The starting design is an 85-residue helical minibinder that lies with its second and third helices against the target, 6,7-dimethyl-8-ribityllumazine synthase, an enzyme of riboflavin biosynthesis.

Target sequence: MNEFRGNITAKGRRIGVVVSRFNGLISSRLLEGLKEAFLQFGGEENNLDVFWVPGSFEIPFLLKKLAGSDKKYDGLVGLGCVIRGDTPHFDFVASEVAKGIARISLEEEIPVAFGVLTADSLDQALERAGGKMGNRGREALITLLETIGVTEKIRGV

Starting design: GLTIDHLERLKAAFQAIAALNPKLRMDAEEAVRATESLLANGAKDESLGRVFKEMLRKWIKENYEKQPNVQKYFDQILAIIGEAD

Predicted structure:
């Protein structure tokens, strides 16, 4: 049995991040956790590009534009927060964002991490935005970096 | 930690910011809902109160000079948070 694991490193990685302004206080905390992890794992701030969109529903569109851009990102992340009760279409928005991110990753053959919080309340979201449950933005970046690393162990085909 | 009285006073300050500052309205309304969530659940979790205070301090730091028409409410929020330390 041969096992391959990705190195978790941001050295030399160019990362694009799309952040939802809806629930922007929470989304900003997710972004800070992501930035801290990026720097911790050897990333240079100039290699982290951040794009703000009005809401989580707009995240897949901009990720698609970034994946096809001349900037040649090594990986992308979608950050946002969707709280039950903020919209009558909570489950629909959360599902469509997740499906959109997965489709873009497969179609564009680029790692895309899902860092959109879905929660029943803002206190539950706070727990995962730097509270006792960690920071989902940090976790999304670490997941992305490991996925990039393991992908590099394939000969690129 | 953040008492019921603190959270009610914070809520009033956020509501005032939402009414007076269109650029901060969405953030201030989010802060109102977060305060309501803490009133319902947060009395049992000191770490959740700490995270909320950190979020507010950073938000105020980023907006204080840019949004002079609500600076007195920012000052009120910082005072309330300081009482909770």
């Amino acid at each position: 049995m041969n096992e391959f694991r990705g190195n978790i490193t941001a050295k030399g990685r160019r990362i694009g991040v799309v952040v939802s302004r809806f629930n922007g206080l929470i989304s900003s905390r997710l972004l800070e956790g992501l930035k801290e992890a990026f720097l911790q794992f050897g990333g240079e701030e100039n290699n982290l590009d951040v794009f703000w969109v009005p809401g989580s529903f707009e995240i897949p569109f901009l990720l698609k534009k970034l994946a096809g851009s001349d900037k040649k990102y090594d990986g992308l992340v979608g950050l946002g927060c969707v709280i039950r009760g903020d919209t009558p279409h909570f489950d629909f928005v959360a599902s469509e964002v997740a499906k959109g991110i997965a489709r873009i990753s497969l179609e564009e053959e680029i790692p895309v991490a899902f860092g959109v919080l879905t929660a029943d309340s803002l206190d539950q979201a706070l727990e995962r935005a730097g509270g006792k449950m960690g920071n989902r933005g940090r976790e999304a970046l670490i997941t992305l970096l490991e996925t990039i690393g393991v992908t590099e162990k394939i000969r690129g085909v | 930690g953040l008492t019921i009285d603190h959270l009610e006073r914070l809520k009033a300050a956020f509501q005032a910011i939402a009414a007076l500052n269109p650029k901060l309205r969405m953030d201030a309304e989010e802060a109102v809902r977060a305060t309501e969530s803490l009133l319902a659940n947060g009395a049992k979790d000191e770490s959740l109160g700490r995270v909320f205070k950190e979020m507010l301090r950073k938000w105020i730091k980023e907006n204080y000079e840019k949004q002079p028409n609500v600076q007195k409410y920012f000052d009120q929020i910082l005072a309330i948070i300081g009482e909770a330390d």

On the binder's helix 2, E30 hydrogen bonds to the backbone of target G24, L25 and I26, where a target helix begins. Farther along, binder A34 rests on target L122, while S37 and N41 hydrogen bond to target D123. Helix 3 lays L48, M55 and W59 across a patch that includes target L25 and L126, and its E54 and K58 form salt bridges with target R29 and E32, respectively.

All structures and outcomes here are computed rather than measured, with changes in binding reflecting how a structure prediction model rates each interface. Each design is made from, and compared with, the best one so far, called the reference.

## Design 1: D27M and E30T

With D27M and E30T, predicted affinity falls sharply. In the reference, D27 lies against target L25 and E30 holds the neighbouring backbone, but the model cannot place this variant with confidence. Threonine is probably too short to replace the glutamate's hydrogen bonds, although the two substitutions are not tested separately.

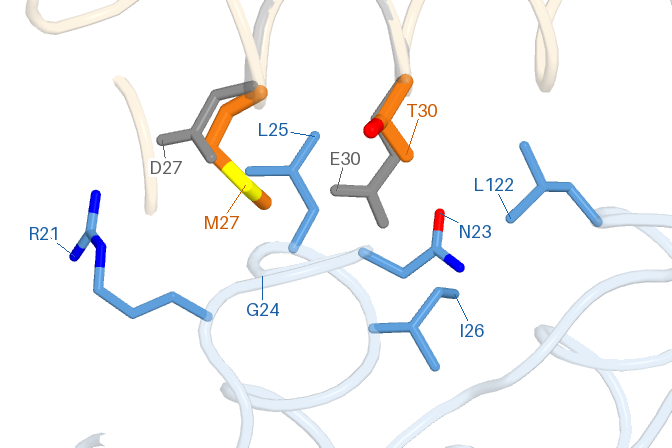
E30T and D27M laid onto the reference pose near target R21, N23 to I26 and L122, with old side chains gray, new ones orange and target residues blue. Each close-up shows one of several predicted models, with close polar atoms joined by dashes; the text counts only contacts that most of the models share.

## Design 2: A34I

A34I outperforms the start in silico and becomes the reference. Both side chains touch target L122, but isoleucine offers that leucine more hydrophobic surface, which plausibly explains the gain. Binder E30, S37 and M55 also pick up packing contacts, while a few interactions disappear, including the salt bridge from binder R33 to target D86.

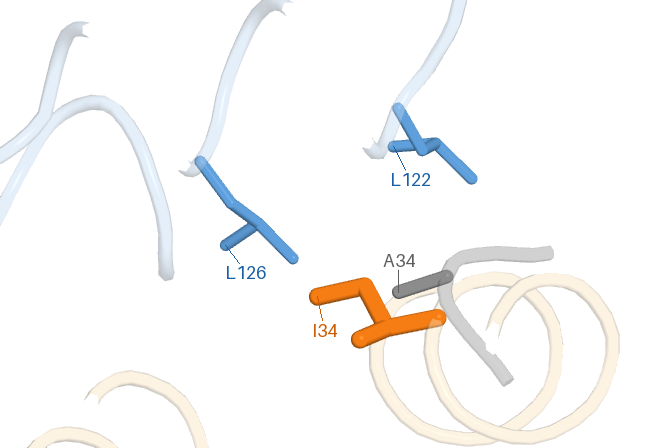
A34I beside target L122 and L126.

## Design 3: D45N and K58H

Adding D45N and K58H makes the design more likely to bind, by the model, and both are carried forward. In the binder's loop, D45 pairs with target K132 but also sits near the negative E127. Neutral N45 only grazes both, so relief of repulsion may outweigh the lost salt bridge. H58 lies against target E32 as the lysine does, and its share of the gain is unknown.

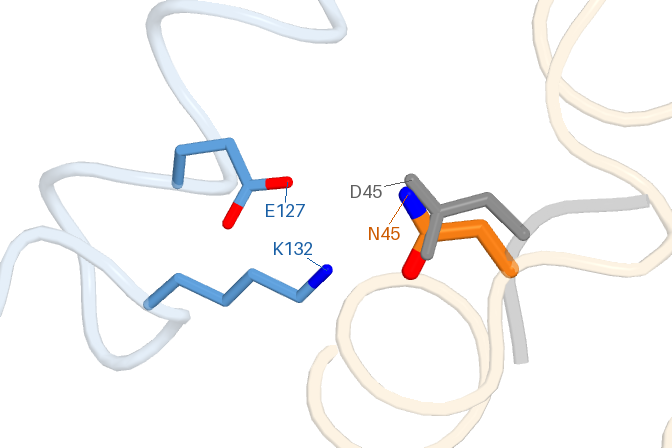
D45N with target E127 and K132.

## Design 4: L48A and M55I

Predicted affinity rises with L48A and M55I, making this the new reference. On helix 3, A48 keeps target D123 and L126 but gives up E127, and I55 keeps target L25 and R29 but gives up I26. Meanwhile binder I34 reaches target I26, and S37 and N45 each gain a hydrogen bond to target D123. The shorter side chains may let the helices settle more snugly, though neither substitution can be credited alone.

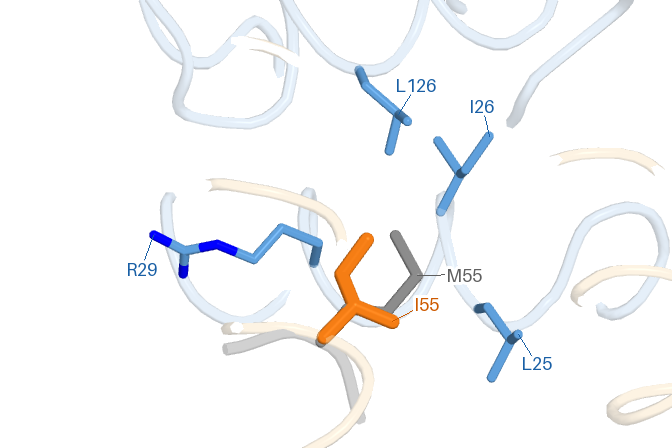
M55I among target L25, I26, R29 and L126.

## Design 5: S37I

S37I underperforms in silico and is not kept. The serine hydrogen bonds to both the backbone and the side chain of target D123, whereas isoleucine can only lean against that residue. The bonds from binder R33 to target N23 and from binder N45 to D123 also vanish. A small hydroxyl appears to suit this acidic spot better than a branched hydrocarbon.

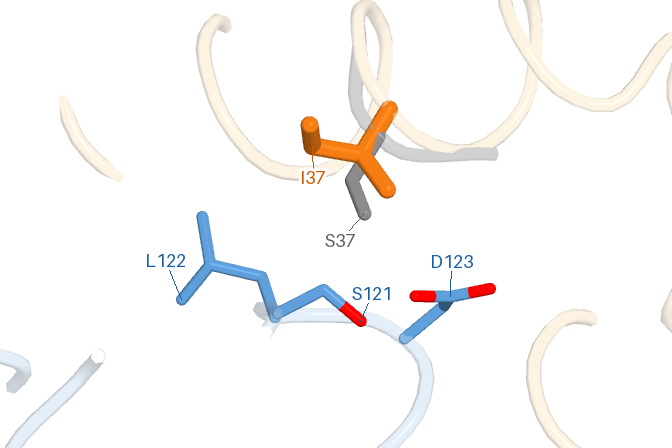
S37I next to target S121, L122 and D123.

## Design 6: R50K

R50K leaves predicted affinity about the same, and the reference stands. The arginine donates a hydrogen bond to the backbone of target G130, while the lysine finds no lasting partner. That bond seems to contribute little.

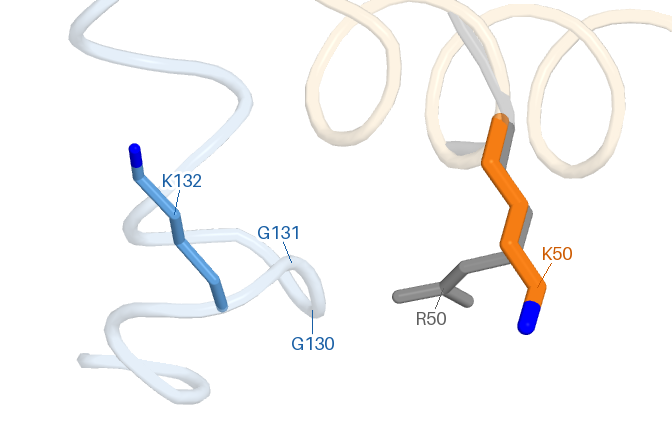
R50K near target G130, G131 and K132.

## Design 7: A19K and R50K

Combining A19K with R50K gives a design about as likely to bind as the reference, by the model, and neither is kept. Position 19, on helix 1, makes no consistent target contact as alanine or lysine. The bond to target G130 is again lost without evident cost.

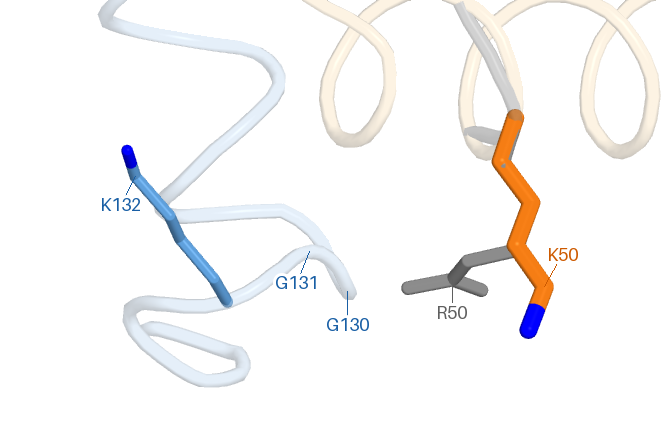
The R50K substitution of this pair, with target G130, G131 and K132.

## Design 8: I34A and F52W

When I34A is paired with F52W, predicted affinity falls. A34 still touches target L122 but no longer reaches I26. W52 lies against target L25 and L126, where the phenylalanine only brushes L126, yet binder S37 and N45 lose their hydrogen bonds to target D123. Design 2 suggests that the return to alanine is partly responsible, and the bulky tryptophan may also shift the fit.

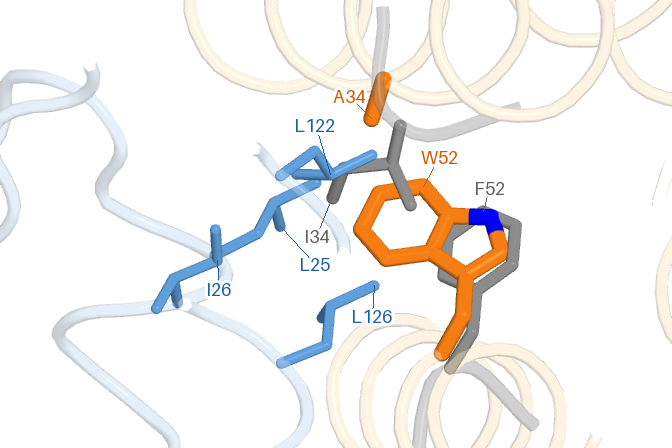
I34A and F52W with target L25, I26, L122 and L126.

## Design 9: D27V and A48Y

The design carrying D27V and A48Y is far less likely to bind, by the model. No reliable bound arrangement emerges, so its contacts cannot be read. In the reference, D27 touches target L25, and A48 sits against target D123 and L126. A tyrosine ring could well be too large for the alanine's space, but a contribution from the valine cannot be excluded.

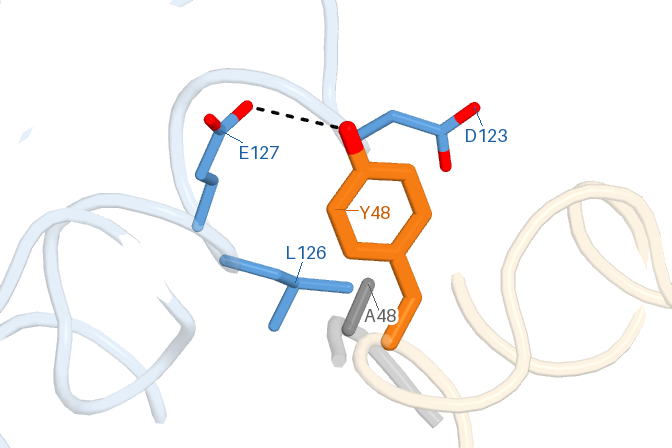
A48Y with target D123, L126 and E127.

## Design 10: D27L

D27L performs on a par with the reference in silico and is not adopted. Leucine keeps the contact with target L25 and adds G24, while binder R33 loses its bond to target N23. Position 27 apparently needs no charge. This points suspicion toward E30T and A48Y in designs 1 and 9, without clearing methionine or valine at 27.

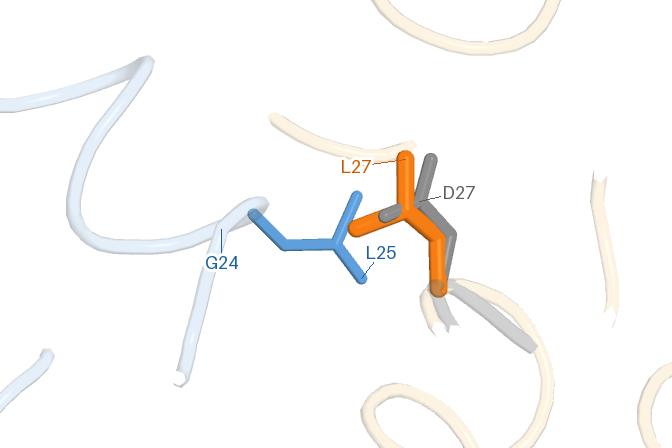
D27L beside target G24 and L25.

## Design 11: E30W and N41E

E30W and N41E together bring a steep fall in predicted affinity. The tryptophan bonds to the backbone of target F22 and spreads over F22, N23, D86 and L122, abandoning the glutamate's bonds to G24, L25 and I26. E41 brings a negative charge close to target D123, which N41 only skims. Lost anchoring and new repulsion could both contribute.

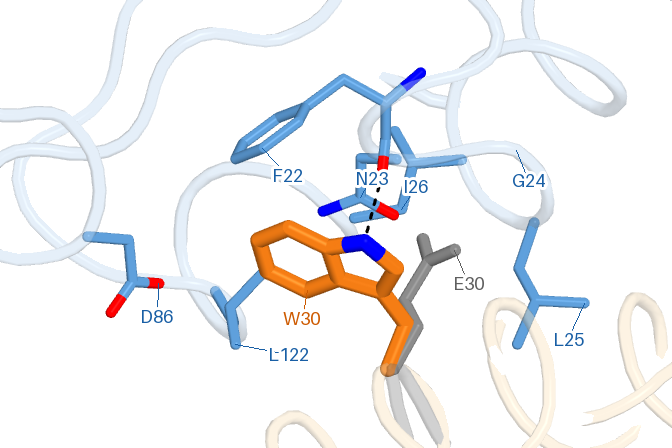
E30W among target F22 to I26, D86 and L122.

## Design 12: M26L

Predicted affinity holds about level with M26L, so the reference keeps its methionine. M26 makes only glancing contact with target R21, and leucine has no persistent contact at all. The position seems peripheral in this pose.

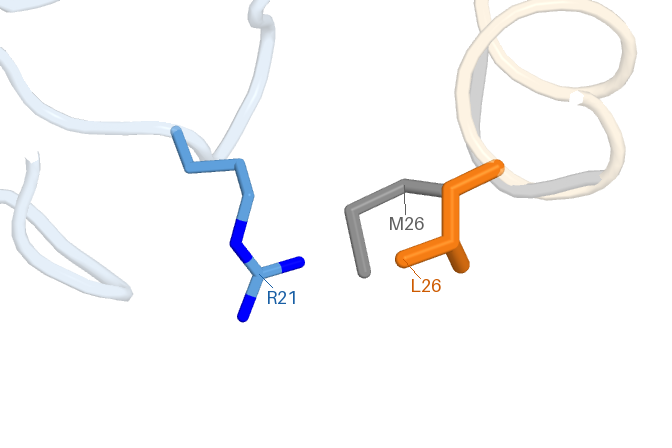
M26L near target R21.

## Design 13: E30M and S37W

With E30M and S37W, the design underperforms by a wide margin in silico. M30 still lies against target N23, L25 and I26, and W37 covers target L122 and D123, but the hydrogen bonds of both original residues are gone. Binder N45 and S47 also lose bonds to target E127 and K132. Hydrophobic contact appears to be a poor replacement for these polar interactions.

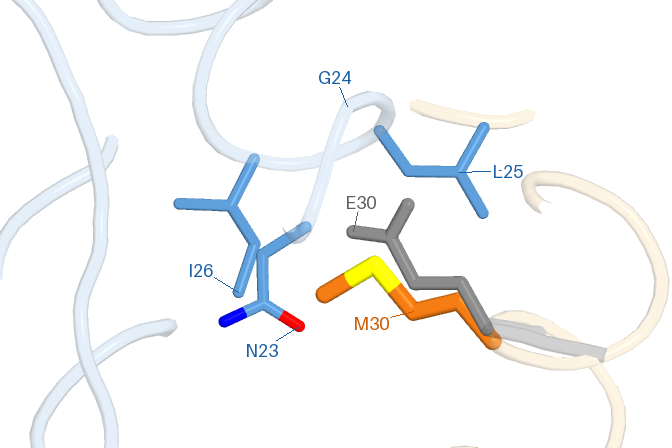
E30M with target N23, G24, L25 and I26.

## Design 14: E30H and R33N

E30H plus R33N makes the design less likely to bind, by the model. Histidine hydrogen bonds to target N23 and the backbone of G24 and L25, but misses the backbone of I26 and carries no negative charge. The shorter N33 loses the arginine's bond to N23 and just brushes target L122. Partial mimicry of glutamate may limit the damage, though the two effects cannot be separated.

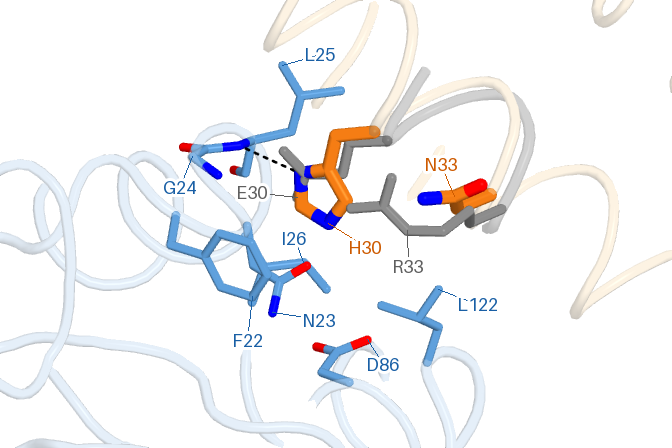
E30H and R33N with target F22 to I26, D86 and L122.

## Design 15: G49S and I80T

Predicted affinity falls a long way with G49S and I80T. Neither position, on helices 3 and 4 respectively, has a stable target contact before or after, so the contacts do not explain the result. Disturbed packing within the binder is one possibility.

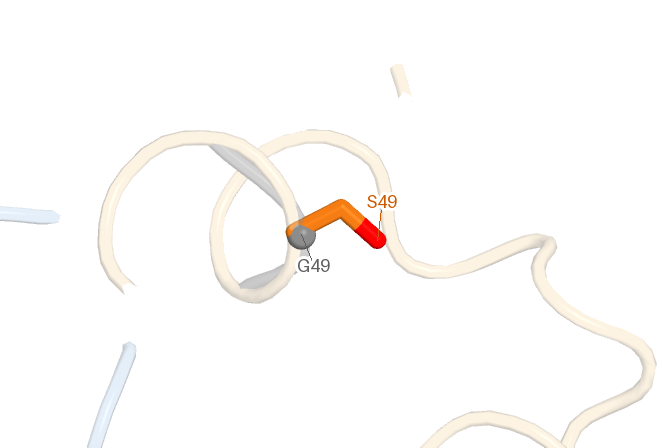
G49S, with no target residue close enough to be drawn.

## Design 16: L38Y

In silico, L38Y underperforms the reference. Leucine and tyrosine alike make only faint contact with target D123, but with tyrosine present, binder S37 and N45 lose their hydrogen bonds to that aspartate. The larger ring may act indirectly, nudging its neighbours out of position.

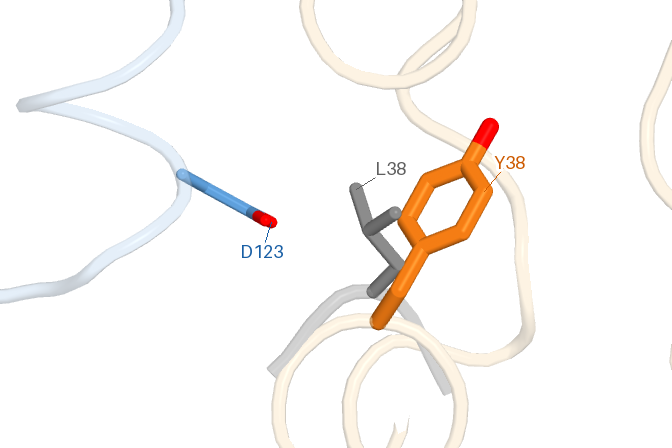
L38Y near target D123.

## Design 17: E30Q and S37R

E30Q and S37R yield a design much less likely to bind, by the model. Glutamine bonds to target N23 and the backbone of G24 and L25, but not to I26. R37 trades the serine's hydrogen bonds for a salt bridge with target D123, and binder N45 loses its bonds to D123 and E127. The missing charge at 30, the added bulk at 37, or both may be responsible.

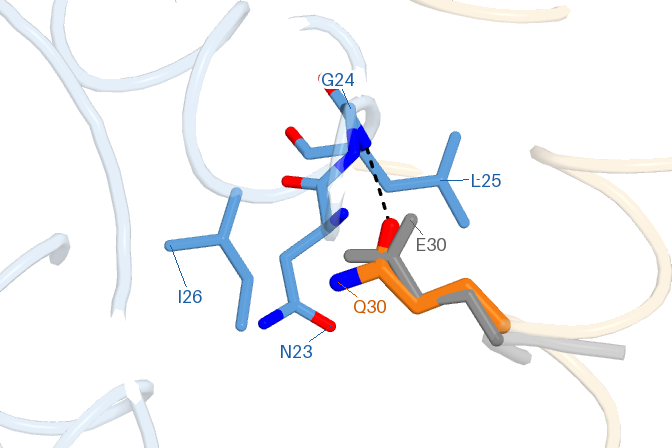
E30Q with target N23, G24, L25 and I26.

## The final design and what the target wants

The best of the series is design 4, which carries A34I, D45N, L48A, M55I and K58H and far outperforms the start in silico, with a confidently predicted interface.

Final design: GLTIDHLERLKAAFQAIAALNPKLRMDAEEAVRITESLLANGAKNESAGRVFKEILRHWIKENYEKQPNVQKYFDQILAIIGEAD

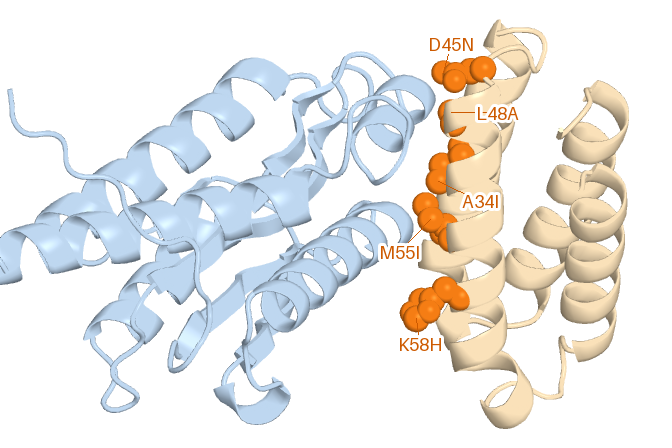
The whole final complex, with the target pale blue, the binder pale orange and side chains that differ from the start as orange spheres.

The predictions favor two polar anchors on the binder. One is glutamate at 30, whose carboxylate suits the exposed backbone amides of target G24, L25 and I26 at the positive end of a helix. Every design that replaces it fares worse, although each also carries a second substitution. The other is a small hydrogen-bonding serine at 37 facing target D123, supported by a neutral asparagine at 45 that reaches D123 and E127.

Around these anchors, the model prefers compact hydrophobic side chains: isoleucine at 34 against target I26 and L122 and, as a pair, alanine at 48 and isoleucine at 55. Binder V51 and W59 cover target L126 and L25, and E54 pairs with target R29, though these three positions are never varied. Binder positions 19, 26 and 50 tolerate the substitutions tried, and 27 accepts leucine.

The predictions argue against acidic side chains near target D123 and E127, and against large ones at binder positions 37 and 38, and possibly 48 and 52. G49 and I80 are best left alone, since changing them together is costly even without target contact. Overall, added packing is favored only where it leaves the hydrogen bonds of both anchors intact.